Mutations in a minibinder against a pentatricopeptide repeat protein

The binder covers a largely helical surface of a pentatricopeptide repeat-containing family protein from Pentapetalae. Hydrophobic side chains and a histidine form the middle of this surface, with charged residues around them. The starting binder has 69 residues and meets the target with two helices. All structures and effects reported here come from a computed model and, though plausible, have not been tested by experiment.

Target sequence, possibly one domain of the protein: MKTRNVSPTVYTYVVLINALCKENRLNEARDFLEQIKNSSIIPKPFMYNPVIDGFCKAGNVDEGNVILKEMEEKRCDPDKVTFTILIIGHCVKGRMFKLHSNGC

Starting binder: MSSEKSEEEVKALRREMVSTMRALREVAKYWLKRAKSEDEAEEALELLEEAEEILRERFKEAFKERFSS

The predicted pose of the binder on its target:
Amino acid sequence: MKTRNVSPTVYTYVVLINALCKENRLNEARDFLEQIKNSSIIPKPFMYNPVIDGFCKAGNVDEGNVILKEMEEKRCDPDKVTFTILIIGHCVKGRMFKLHSNGC
Amino acid sequence: MSSEKSEEEVKALRREMVSTMRALREVAKYWLKRAKSEDEAEEALELLEEAEEILRERFKEAFKERFSS
Repeated sequence: MKTRNVSPTVYTYVVLINALCKENRLNEARDFLEQIKNSSIIPKPFMYNPVIDGFCKAGNVDEGNVILKEMEEKRCDPDKVTFTILIIGHCVKGRMFKLHSNGC
Repeated sequence: MSSEKSEEEVKALRREMVSTMRALREVAKYWLKRAKSEDEAEEALELLEEAEEILRERFKEAFKERFSS
């Protein structure tokens, strides 16, 4: 058996975050990121990106931008996926529907 | 009056377009600042250009929906 792998804790966090986001339990996923923040785990973009993507798809790109700012505070450098998700999030959803609904 | 409400809707929609476009450009600018290669920077600029085009199209549709007779 050869294993050079991610610690079981990191793997478990990733699985749970992705499961929560898939079930649209975004506030729970967000709370989980806060737990990682208070742990000895070095946060990586792949932990943040599913949460950012979930909020963007739910029409809340502003929360996605807040999480981007949190990545900077934690010295976790956003990657290409992070930026792609946010750029697409701005153009697909969010404030345009708010204006559209409010205007009617 | 209904025409005054229509003008407020146009102003609100225009503000939302400007705000969204500005926020989009800020994300792309941040990405460009952190890009690790010329290829990555080029990817960021290409995605920004595409996103700006999509946003303009969506705002055009939103204006048309509000002001179609």

Every mutation is in the binder, and each design is made from and compared with the working design, the best one up to that point.

1. W31I and E43D shorten a residue on each helix. Binder W31 lies against target K80, F83 and I87, and binder E43 forms a salt bridge with K80. Predicted binding is greatly reduced, and the model cannot place the binder reliably, so new contacts cannot be assigned. The broad ring, the reach of the glutamate, or both may be needed around K80.

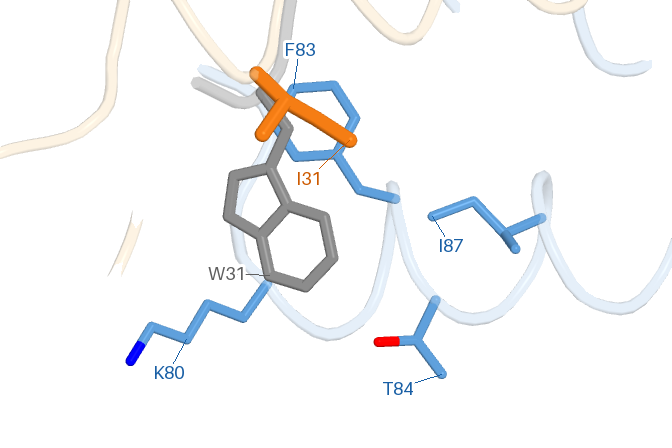
W31I near target K80, F83, T84 and I87, with the old side chain gray, the new one orange and target residues blue. These views use one predicted model apiece and draw its polar contacts as dashes; the description keeps to bonds found in a majority of the models.

2. E16R and A28I alter helix 1, where E16 has no lasting contact and A28 only grazes target I87. Computed binding goes down sharply. R16 reaches target F97 and I28 meets I87, while binder L13 leaves target L99. These contacts do not readily explain so large a drop.

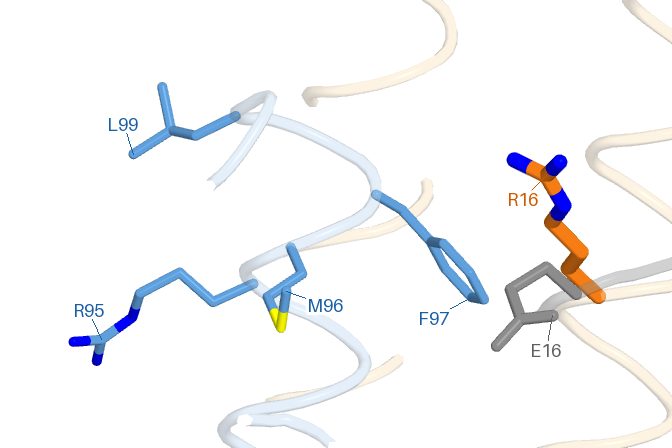
E16R near target R95, M96, F97 and L99.

3. R34Y replaces a helix 1 arginine that forms a salt bridge with target D77. Predicted binding is essentially unchanged, and the starting design is retained. The tyrosine donates a hydrogen bond to target E72 and rests against D77, P78 and F83. Polar contacts appear with target N65 and K69, but hydrophobic ones with T84, C91 and L99 are lost, so gains and losses may cancel.

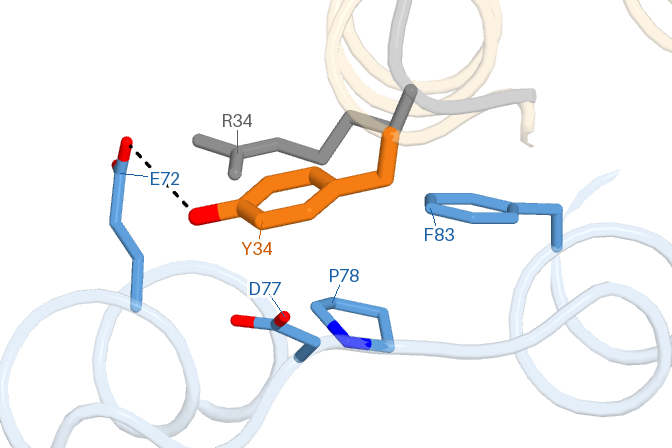
R34Y near target E72, D77, P78 and F83.

4. E9K, L13I, E16D and L24A all fall in helix 1. E9 and E16 have no regular partners, L13 touches target L99, and L24 sits against target I87 and H90. The combination greatly reduces predicted binding. D16 now meets target R95 and M96, but I13 and A24 only skim the surface, and binder W31 loses I87. Thinner packing in the middle of the site is a plausible cause.

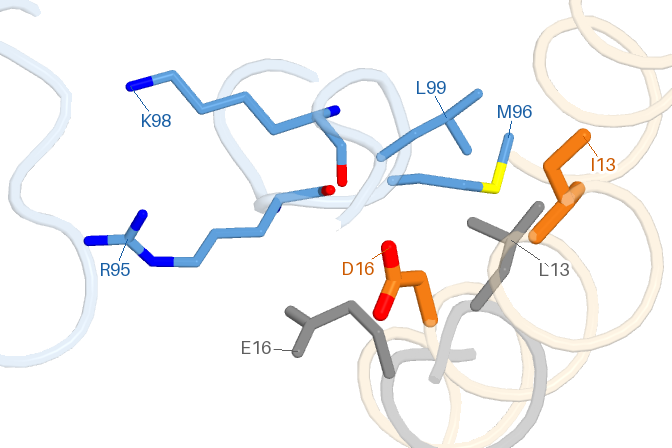
E16D and L13I near target R95, M96, K98 and L99.

5. Y30M exchanges a helix 1 tyrosine lying against target L68 and F83 for methionine. Predicted binding is improved, and this becomes the working design. M30 keeps both partners and adds target E72, while binder V27 gains F83 and L86 and binder R34 gains F83. The slimmer, flexible side chain probably lets this part of the helix settle closer, although contacts from binder L13 and T20 lapse.

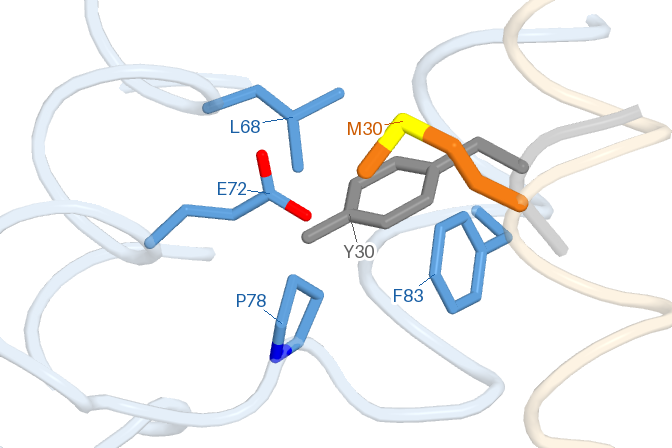
Y30M near target L68, E72, P78 and F83.

6. R34K is paired with L55N in helix 2. R34 now forms a salt bridge with target E72 and touches F83, and L55 contacts target C91. Computed binding stays about level, and neither mutation is kept. K34 bridges to D77 instead and touches P78 and F83, while N55 only brushes H90 and C91. Either acidic partner seems to serve position 34.

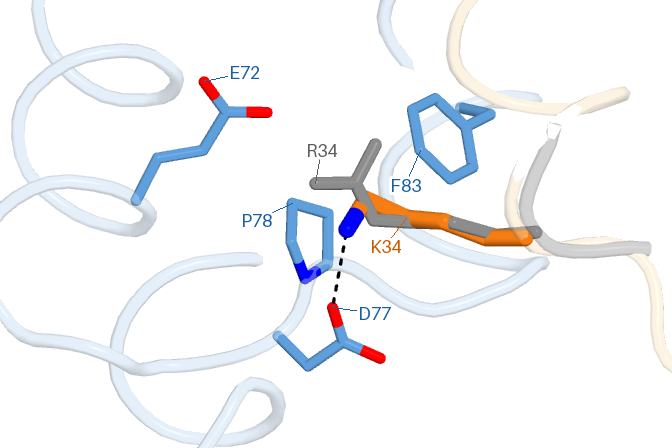
R34K near target E72, D77, P78 and F83.

7. R66F changes a residue near the end of helix 2 that has no persistent contact in the working design. Predicted binding is effectively unchanged, so the arginine stays. The phenylalanine reaches target L99, but a hydrophobic contact at this edge appears to add little.

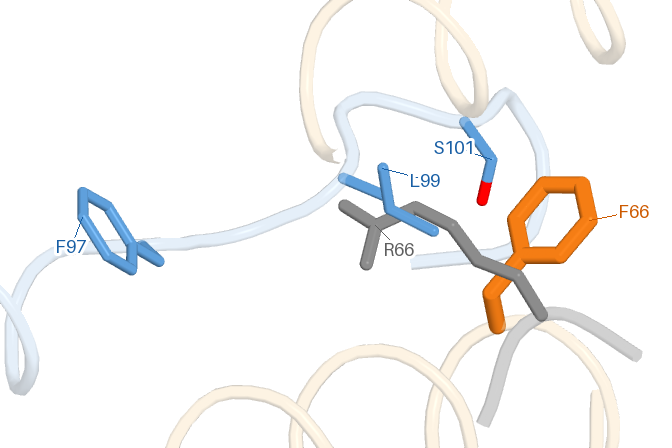
R66F near target F97, L99 and S101.

8. E16Q, T20L, R34Y and L47Q are made together. E16 forms a salt bridge with target K93 and touches F97, and T20 grazes H90, K93 and F97. R34 engages target E72 and F83, and L47, in helix 2, contacts T84 and I87. Computed binding goes up, and all four are carried forward. L20 fits against H90, K93 and F97, while Q16 keeps F97 and Q47 keeps I87. Y34 hydrogen-bonds to E72 and covers D77, P78 and F83, and binder K33 gains a salt bridge with E72. Better filling at position 20 is a plausible contributor, but its share cannot be separated.

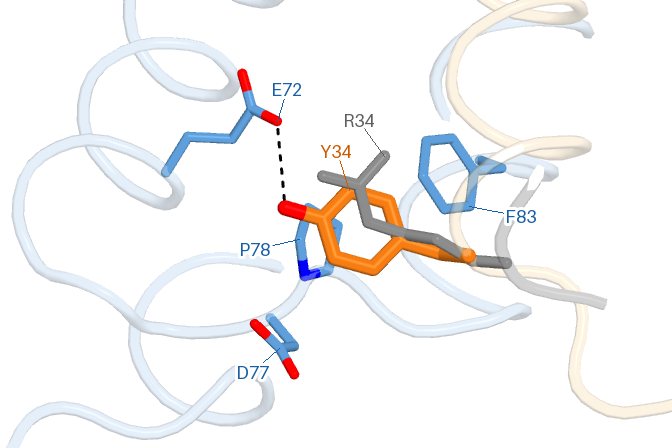
R34Y near target E72, D77, P78 and F83.

9. L24V shortens the leucine against target I87 and H90, and E40G removes a helix 2 side chain that just reaches target K80. Predicted binding is strongly reduced. V24 retains only H90, although binder V27 picks up I87 and F83, and G40 has no partner. Valine may be too short here, and glycine may also weaken its helix.

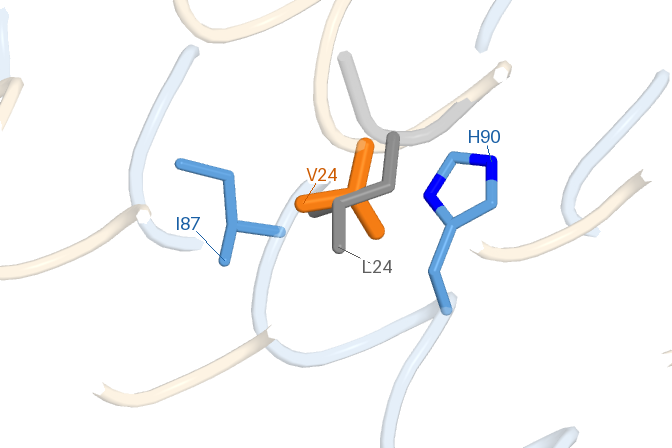
L24V near target I87 and H90.

10. L24V is combined with M30R, Y34R and I54R. L24 contacts target I87 and H90, M30 contacts L68 and F83, Y34 spans E72, D77, P78 and F83, and I54, in helix 2, contacts C91. Computed binding goes down steeply. R30 and R34 both pair with target E72, and R34 also with D77, but binder K33 loses its salt bridge. V24 again misses I87, and R54 hardly reaches C91. The added ion pairs apparently cannot offset poorer hydrophobic packing.

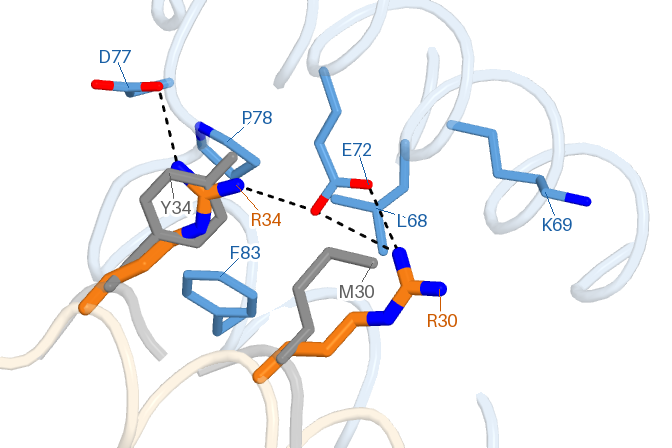
Y34R and M30R near target L68, K69, E72, D77, P78 and F83.

11. L24V, Y34R and I54R, at positions with those same partners, are joined by E65Q, at a helix 2 residue touching target K98. A large reduction in predicted binding follows. R34 bridges E72 and D77 and R54 contacts C91, while Q65 leaves the target and V24 lacks I87. The three designs containing L24V all fare badly, which implicates it without isolating it.

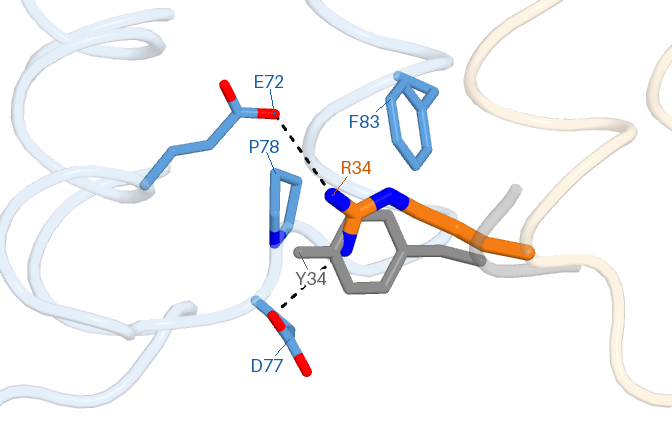
Y34R near target E72, D77, P78 and F83.

12. Q16S, Y34M, E65W and R66Y alter both ends of the interface. Q16 touches target F97, Y34 spans E72, D77, P78 and F83, E65 touches K98, and R66 lightly meets S101. Computed binding goes far down, with no dependable placement of the binder. Methionine cannot donate the hydrogen bond to E72, but the cause remains unresolved.

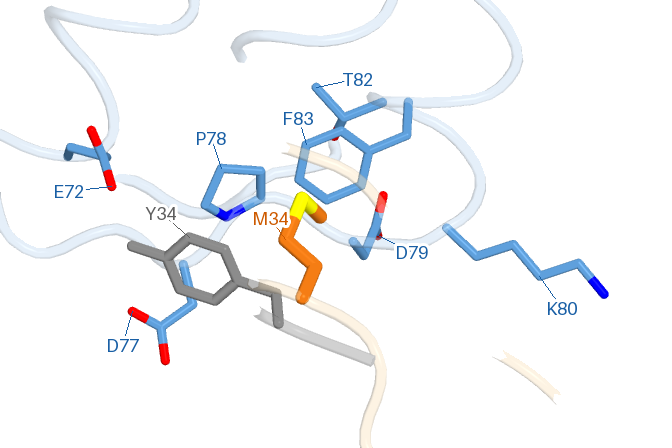
Y34M, laid onto the earlier design's pose, near target E72, D77, P78, K80 and F83.

13. F59A removes a helix 2 ring that makes no sustained contact with the target. Predicted binding is about the same, and the mutation is not adopted. Alanine makes no contact either, suggesting that the ring contributes little to the interface in this design.

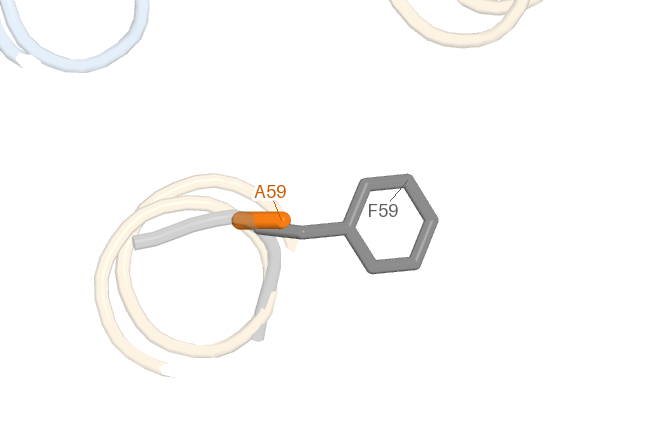
F59A, with no target residue close enough to be drawn.

14. V10K changes a helix 1 residue without a regular partner, and R58Q a helix 2 residue lying along target G94 and R95. Predicted binding is improved, and both enter the working design. K10 stays off the target, while Q58 keeps the old contacts and adds a hydrogen bond to the C91 backbone. Binder E61 and A62 now engage target K98, and binder R66 meets H100. Removing a positive charge beside R95 may let helix 2 approach, though V10K could also contribute.

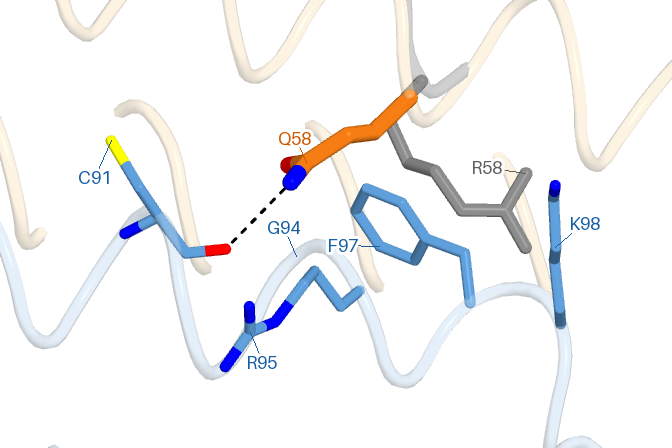
R58Q near target C91, G94, R95, F97 and K98.

15. L20I and M30V introduce beta-branched side chains. L20 contacts target H90, K93 and F97, and M30 contacts L68 and F83. Computed binding goes down. V30 keeps its partners, but I20 loses H90, binder L24 loses a backbone hydrogen bond to H90, and helix 2 loses contacts with K98 and H100. Branching close to the backbone may disturb the fit at either position.

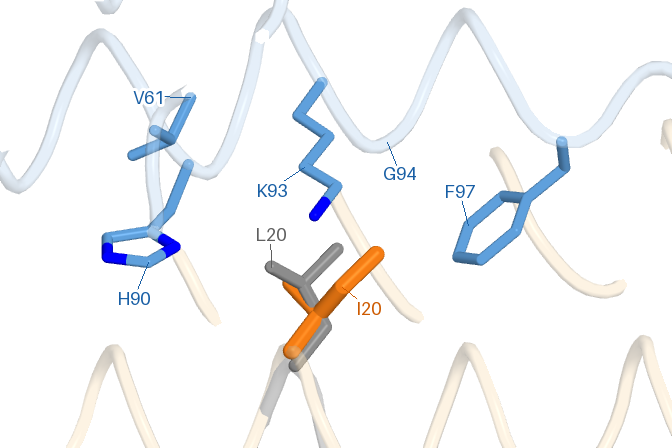
L20I near target V61, H90, K93, G94 and F97.

16. Q16I changes a residue that skims target F97, and L24D one that contacts I87 and H90 and hydrogen-bonds to H90 through its backbone. Predicted binding is much reduced. I16 meets F97, and D24 still touches both partners and hydrogen-bonds to H90. Burying a carboxylate beside I87 probably costs more than that bond returns, and binder M17 and A62 also lose F97.

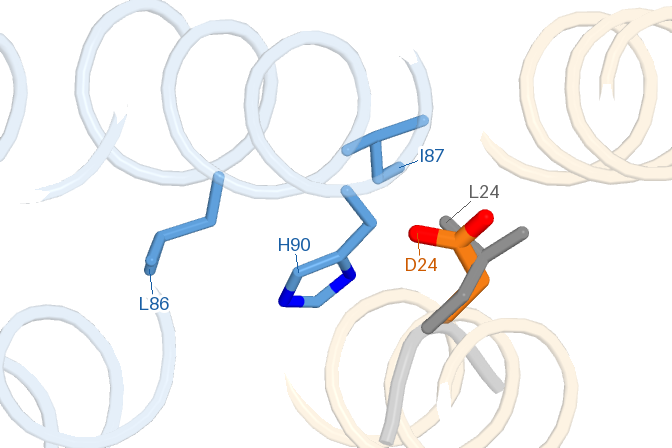
L24D near target L86, I87 and H90.

17. L20R, V27I, L55P and Q58D involve both helices. L20 contacts target H90, K93 and F97, V27 contacts L86, L55 grazes H90, C91, G94 and F97, and Q58 bonds to the C91 backbone beside G94 and R95. Computed binding goes down substantially. R20 bonds to the H90 backbone but gives up F97, and I27 adds I87. P55 and D58 both lose touch with the target, plausibly because proline distorts helix 2.

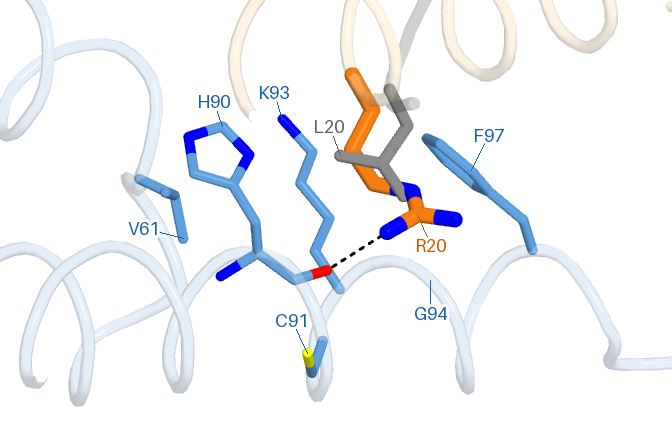
L20R near target H90, C91, K93, G94 and F97.

18. M17L replaces a helix 1 methionine resting on target F97. Predicted binding is practically unchanged, and methionine is retained. Leucine makes the same contact, and binder Q16 also meets F97. Either hydrophobic side chain seems adequate against this ring.

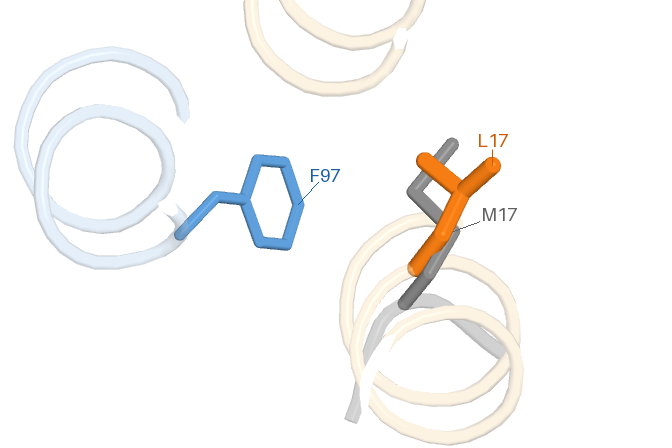
M17L beside target F97.

19. L20Y, W31M, K33H and Q47Y each change a contacting residue. L20 meets target H90, K93 and F97, W31 meets K80, F83 and I87, K33 pairs with E72, and Q47 touches I87. Predicted binding is severely reduced, and the model finds no trustworthy arrangement. As in design 1, the tryptophan is removed, but crowding by the tyrosines or loss of the lysine could also be responsible.

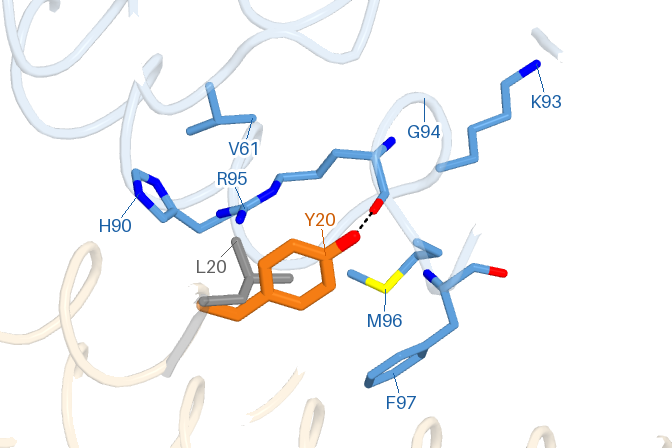
L20Y near target H90, K93, G94, R95 and F97.

Design 14 is the best overall, carrying V10K, E16Q, T20L, Y30M, R34Y, L47Q and R58Q. Its predicted binding is greatly improved over the start, and its interface is modelled with confidence.

Final binder: MSSEKSEEEKKALRRQMVSLMRALREVAKMWLKYAKSEDEAEEALEQLEEAEEILREQFKEAFKERFSS

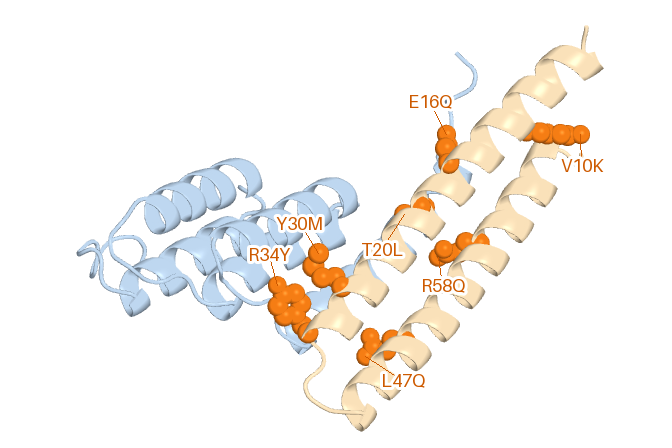
The final complex, with the target pale blue, the binder pale orange and side chains that differ from the start as orange spheres.

The predictions favor a hydrophobic face on helix 1, with leucine at 20 against target H90, K93 and F97, leucine at 24 against I87 and H90, and tryptophan at 31 across K80, F83 and I87. Methionine is preferred to tyrosine at 30, against target L68 and F83, the only gain traced to a single mutation. Methionine or leucine serves at 17.

Around this core, the predictions favor polar partners: binder K33 for target E72, binder E43 for K80, binder E61 for K98, and a neutral glutamine at 58 for the C91 backbone. Position 34 accepts tyrosine, arginine or lysine in the backgrounds where they can be fairly compared, each able to bond to target E72 or D77.

The predictions argue against shortening or charging position 24, replacing W31, putting arginine in place of hydrophobic contacts, and placing proline in helix 2, although each was tried only alongside other mutations. Extra contacts or salt bridges alone do not ensure better computed binding when the central packing is disturbed.